How can a small helical protein hold on to a surface where greasy side chains sit right beside acidic and polar ones? Covering the nonpolar parts displaces water favorably, but any polar group buried along with them needs a new partner. That is the problem posed by this site on a response regulator receiver protein from Xanthobacter.

The target's sequence is: MIVSNEAPGFVVHVVDDDPAVCNSLKFALEVDGFNVRTYAGSADVLAAELSHGGCMIVDYNLPGLNGLDLLRELDRRDVHLPAFLITSNPALHVRSRATAQGVAIIEKPLLGNQLSEAVRDSFARSGRC

The starting design, a 63-residue minibinder, is: HILSPAERRAVARAAAKRRLTRVKKLLADFEREYGGTPDPLNRFKMGRARRTIAELEQFLREN

Predicted complex (target, then binder):
Amino acid sequence: MIVSNEAPGFVVHVVDDDPAVCNSLKFALEVDGFNVRTYAGSADVLAAELSHGGCMIVDYNLPGLNGLDLLRELDRRDVHLPAFLITSNPALHVRSRATAQGVAIIEKPLLGNQLSEAVRDSFARSGRC
Amino acid sequence: HILSPAERRAVARAAAKRRLTRVKKLLADFEREYGGTPDPLNRFKMGRARRTIAELEQFLREN
């Protein structure tokens, strides 16, 4: 099917303080047909009204709260979106924390289709018709 | 309300045209901003966008 992954309530939220990373990920995901919003850091995410549908792609290294702390804070605020932690060369303690929080790690550089496939799987599980 | 086969084709063609326009604009804007910088990851992503354009164009020729 050539019809894209367009669902009005499904938004991919990309959080990274590097605008080149945000723009590159937004481009790739929008080409695949997803609706994408980008955020430069944890403060911007926490100030936003996040949709009930969608998923989060969060860089670990953020100013202020790191990516895992941000996801924990969103959980405390009853924002429960599937989330993927993107990071380069994660230390063992980061891997352990992500596992304990039930957050999948996708390592940079994001070669191939790994991120798009993960987002597509999350979209399929949302049950949108 | 159930769409006929002809109505389904028309909806699919309209969606393909909209997506083709969108992907072409996305690629043009990205190439303007990043196309002059050597970056294998960006080159890969632009290549994927060009293949998507080719697939949509082929669909519209055949349907």

Every structure and every verdict on binding here comes from computation, not from experiment. Each trial makes one or more swaps in the binder and is compared with the running best, initially the starting design.

Would dropping R19G/R22K from the panel mean missing a better binder? No, predicted binding declines sharply. In the binder's first helix, R19 rests against target S4 and hydrogen-bonds to the backbone of target V31, while R22 forms salt bridges with target E6 and E30. Glycine removes a side chain and tends to destabilize helices, and lysine keeps the charge with less reach. The variant cannot be placed reliably on the target, and neither swap can be blamed alone.

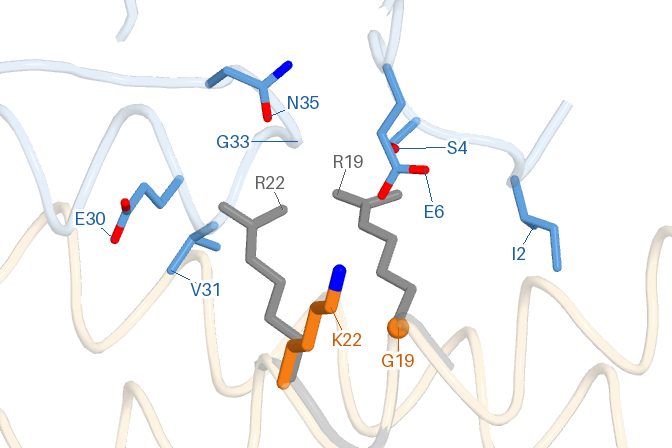
R19G/R22K laid onto the earlier design's pose near target S4, E6, E30 and V31, with old side chains gray, new ones orange and target residues blue. Each close-up shows one of several predicted models, with close polar atoms joined by dashes; the text follows the consensus of the predictions, so the two can differ.

Does the binder attach better after L26K? No, it is predicted to attach much less well. Binder L26, also in the first helix, nestles against target F27, E30 and V31. No trustworthy pose emerges for the lysine variant, but a likely cost is putting a charge against the nonpolar phenylalanine and valine, even with a glutamate nearby.

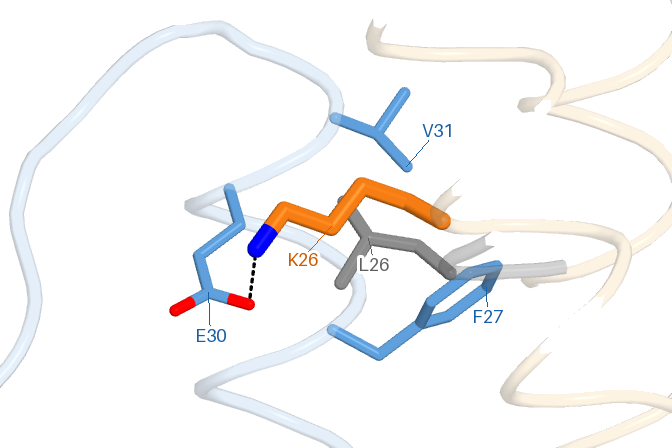
L26K beside target F27, E30 and V31.

What does R22V/F30W do to the interaction? It greatly loosens the modelled interaction. Valine cannot reproduce the salt bridges of binder R22, and tryptophan needs more room where binder F30, in the first helix, lies against target S24 and F27. Either could matter, and the variant's placement is too uncertain to tell.

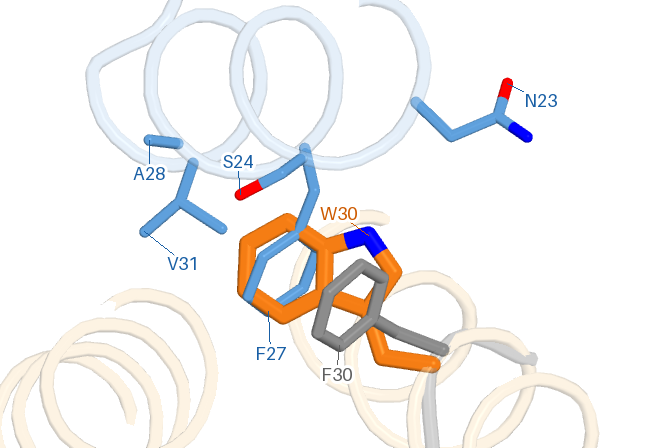
F30W laid onto the earlier design's pose, near target N23, S24, F27, A28 and V31.

Is the binder improved by R22E? It appears not; predicted binding worsens. The swap puts a negative charge where arginine pairs with target E6 and E30. Repulsion in place of attraction is a reasonable inference, though there is no dependable pose to confirm it.

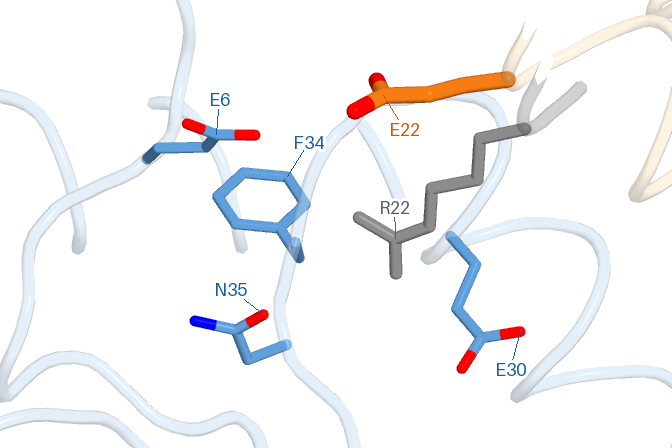
R22E with target E6, E30, F34 and N35.

Would leaving out R22K/F30W mean passing over a better binder? No, binding is expected to decline, and the pose is uncertain. The loss is smaller than with R22V/F30W, which suggests that lysine suits the target's glutamates better than valine does. Tryptophan is not tested alone, so its share remains unknown.

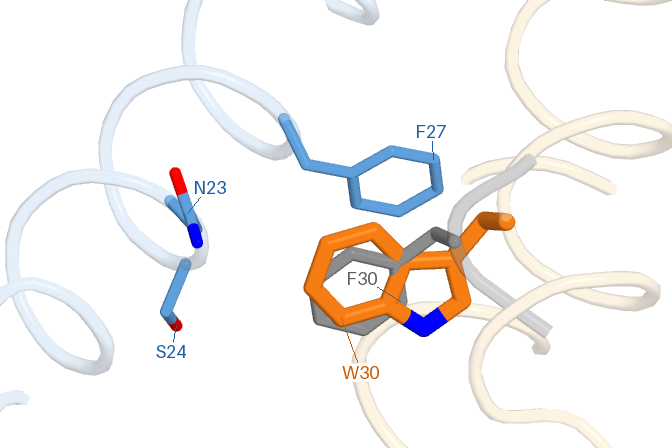
F30W beside target N23, S24 and F27.

After F30L, does the binder hold the target better than before? No, it is predicted to hold less well. Leucine is still nonpolar, but it lacks the broad, flat ring that binder F30 lays against target S24 and F27. With no reliable model of the new contacts, one can only infer that size or aromatic shape matters here.

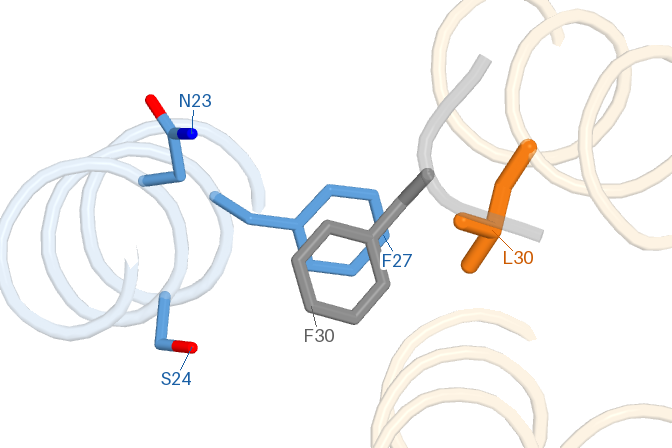
F30L beside target N23, S24 and F27.

How does A49F affect the interaction? It loosens it greatly in the prediction. Binder A49, in the second helix, touches target V31 with just a methyl group. A phenyl ring probably cannot fit where the two proteins come so close, although the variant yields no credible pose in which to see a clash.

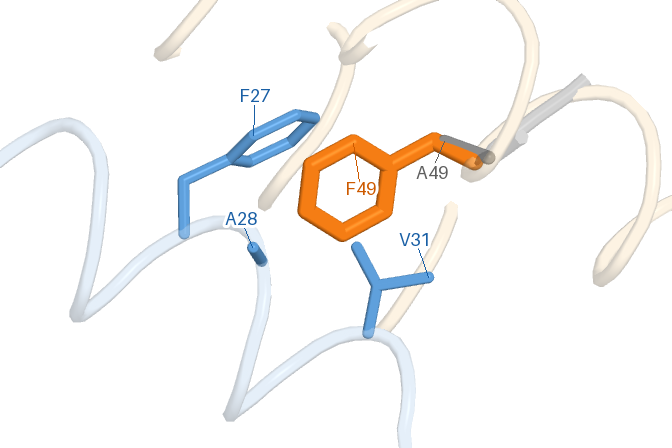
A49F laid onto the earlier design's pose, near target F27, A28 and V31.

Does R48A improve the binder? It appears not; computed binding worsens. From the second helix, binder R48 forms a salt bridge with target D32 and a hydrogen bond with target N113. Alanine can make neither, which plausibly explains the loss, though the variant's position on the target is unresolved.

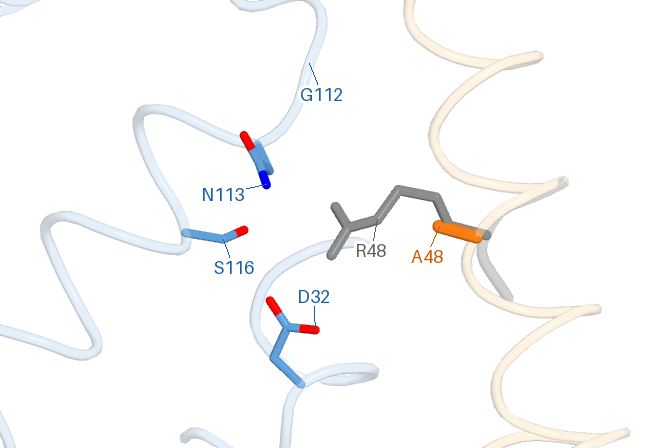
R48A with target D32, G112, N113 and S116.

Would dropping L41W mean missing a better binder? No, it is predicted to bind about the same. Binder L41, early in the second helix, leans on the target's loop residue L111. Tryptophan keeps that contact, reaches target L110 and hydrogen-bonds to target S24, while binder R48 gains a hydrogen bond to target S116. There is evidently room for a large ring, but the contacts do not explain why it brings no gain. The swap is not kept.

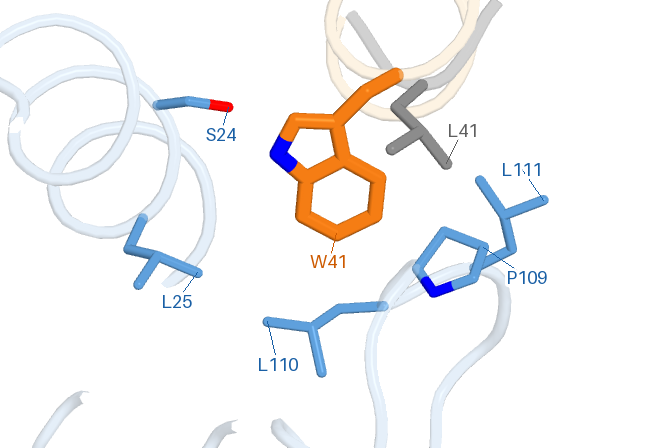
L41W among target S24, L25, P109, L110 and L111.

Does L26H help the binder attach? No, it is predicted to attach far less well, with no convincing pose. Histidine puts a rigid, polar ring where leucine meets target F27, E30 and V31. Together with L26K, this suggests that the position needs a nonpolar side chain.

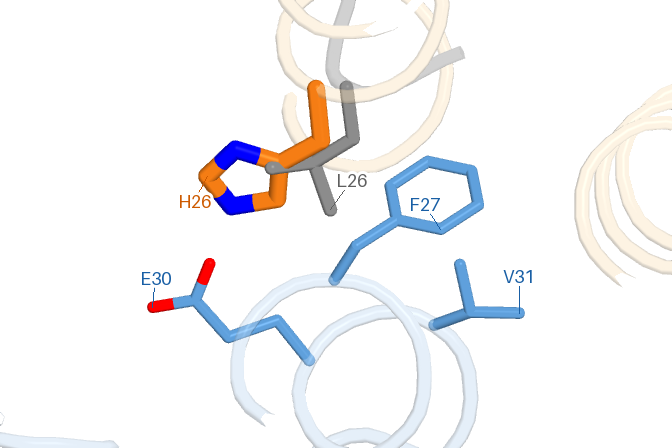
L26H beside target F27, E30 and V31.

What does K45Y do to the interaction? It greatly tightens the modelled interaction. Binder K45, in the second helix, hydrogen-bonds to target S24 and lies along target F27 and A28. Tyrosine gives up that bond but contacts target S24, L25, F27 and A28, and hydrogen-bonds to the backbone of target L110. Nearby, binder L41 now reaches target S24 and L110, and binder F44 reaches target L111.

The ring probably fills this largely nonpolar space better than a flexible, charged chain, while its hydroxyl finds a polar partner. K45Y is carried forward in the new running best.

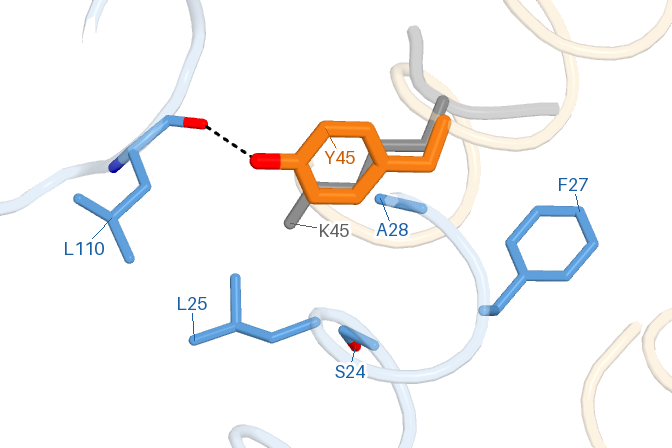
K45Y among target S24, L25, F27, A28 and L110.

Is the binder improved by F30L/Y45F? It appears not; predicted binding worsens sharply and the pose becomes unreliable. Leucine removes the ring that meets target S24 and F27, and phenylalanine at binder position 45 lacks the hydroxyl that bonds to the target's L110 backbone. F30L already hurts on its own in the starting design, so this pair does not establish what the hydroxyl is worth.

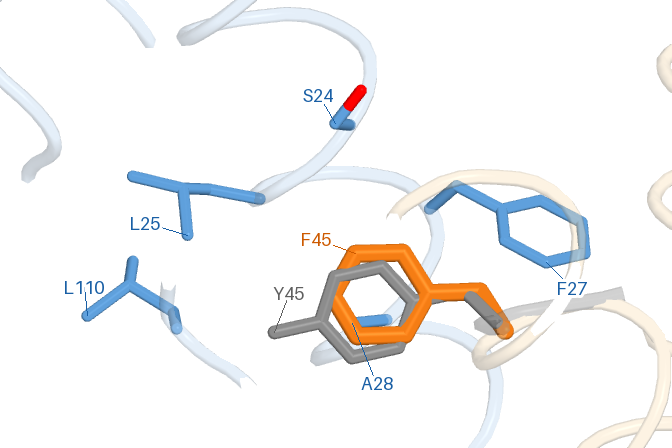
Y45F among target S24, L25, F27, A28 and L110.

Would leaving out D39F/L41Y mean passing over a better binder? Yes, keep it; it is predicted to bind better. Binder D39, in the loop between the helices, has no lasting contact with the target, whereas phenylalanine there covers target A20 and V21. Binder Y41 retains the leucine's contacts with target S24, L110 and L111, adds L25 and P109, and hydrogen-bonds to the L110 backbone.

Binder N42 loses its hydrogen bond to target S24, but the wider nonpolar coverage and new backbone bond seem to outweigh that. Neither swap is tested alone, so the credit belongs to the pair. Both join K45Y in the running best.

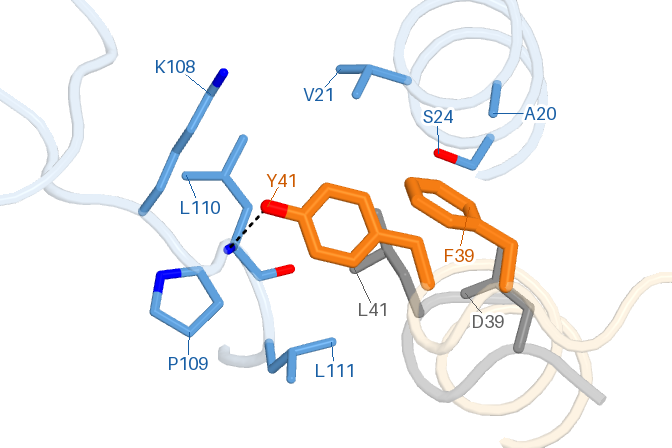
D39F/L41Y near target A20, V21, S24, P109, L110 and L111.

Does the binder attach better after T52Q/E55R? No, it is expected to attach about as before. In the second helix, binder T52 only grazes target V31, and binder E55 grazes target M1. Glutamine brushes target V31 and D32, and arginine finds no stable partner. Binder R22 gains a hydrogen bond to the backbone of target E30, but these seem to be minor adjustments at the rim, and neither swap is kept.

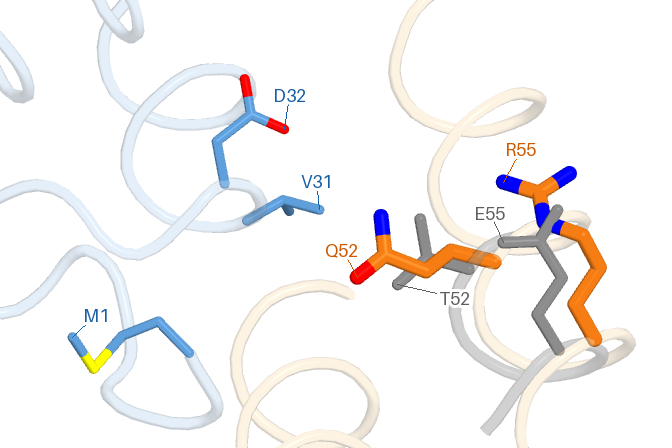
T52Q/E55R near target M1, V31 and D32.

What does T52Q alone do to the interaction? Nothing notable; the predicted interaction holds. Glutamine replaces threonine's glancing contact with a hydrogen bond to target D32, and binder R22 again bonds to the target's E30 backbone. An exposed hydrogen bond may gain little because water serves nearly as well. The running best is unchanged.

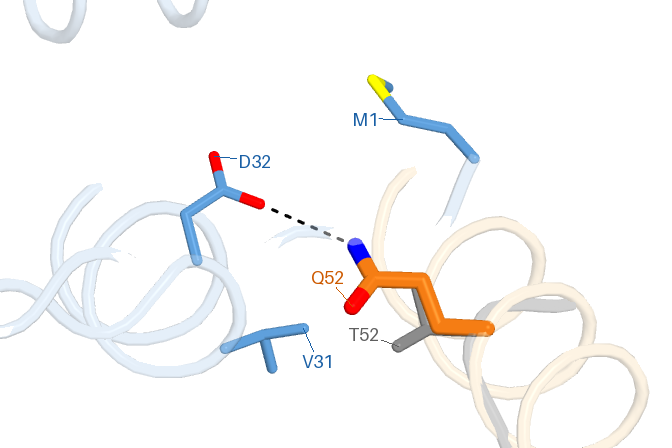
T52Q near target M1, V31 and D32.

Does L27W/R48N improve the binder? It appears not; computed binding is far worse. Binder L27, in the first helix, sits snugly against target F27, which the bulkier tryptophan merely skims. In the running best, binder R48 pairs with target D32 and hydrogen-bonds to target S116, and the shorter, neutral asparagine keeps neither contact. This agrees with R48A, though both swaps may contribute.

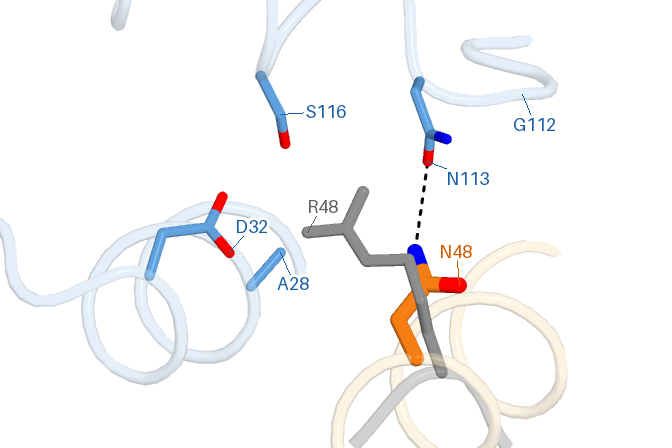
R48N near target A28, D32, G112, N113 and S116.

Would dropping Y34H mean missing a better binder? No, predicted binding is about the same. Binder Y34, late in the first helix, both touches and hydrogen-bonds to target N23. Histidine keeps the touch without the bond, and binder F30 also comes into contact with N23. The bond thus seems dispensable, but with no gain from the swap, tyrosine stays.

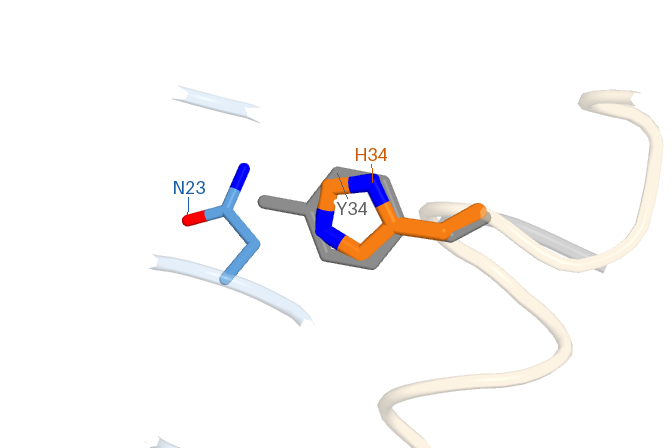
Y34H beside target N23.

Does the binder attach better when L26K is made in the present running best? No, it is predicted to attach less well. This time the new contacts can be seen: lysine forms a salt bridge with target E30 but gives up leucine's contacts with target F27 and V31. The charge pair apparently does not repay the lost nonpolar contact. The setback is milder than in the starting design, perhaps because the added rings help hold the binder in place.

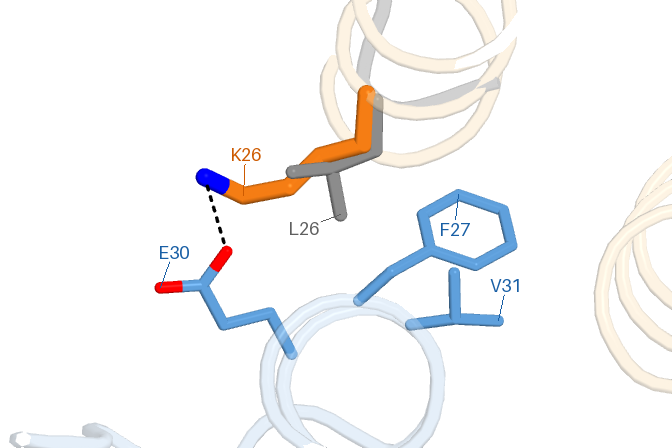
L26K in the running best, beside target F27, E30 and V31.

The best design overall carries D39F/L41Y/K45Y. It is predicted to bind far better than the starting design, and its interface is modelled with confidence.

Its sequence is: HILSPAERRAVARAAAKRRLTRVKKLLADFEREYGGTPFPYNRFYMGRARRTIAELEQFLREN

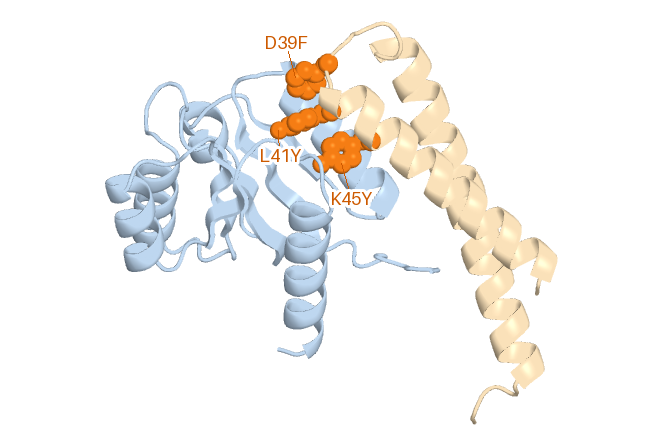
The whole final complex, with the target pale blue, the binder pale orange and the side chains that differ from the start shown as orange spheres.

For this target, the predictions favor close nonpolar coverage of its F27 and V31, with leucine at binder position 26, phenylalanine at 30 and a small residue such as alanine at 49, supported by binder V23, L27 and M46. The clearest single gain comes from tyrosine at binder position 45, which lies against the target's helix and hydrogen-bonds to its L110 backbone. As a pair, binder Y41 and F39 extend the interface over the target's P109 to L111 loop and its A20 and V21.

Around this core, the predictions favor arginine at binder position 48, facing target D32. They also favor keeping binder R22, although its salt bridges from the starting design are not among the final model's firm contacts. Changes at binder positions 34, 52 and 55 make little computed difference. The things to avoid are a charged or polar residue at binder position 26, leucine at 30, a bulky ring at 49, an acid at 22 and a short, neutral side chain at 48.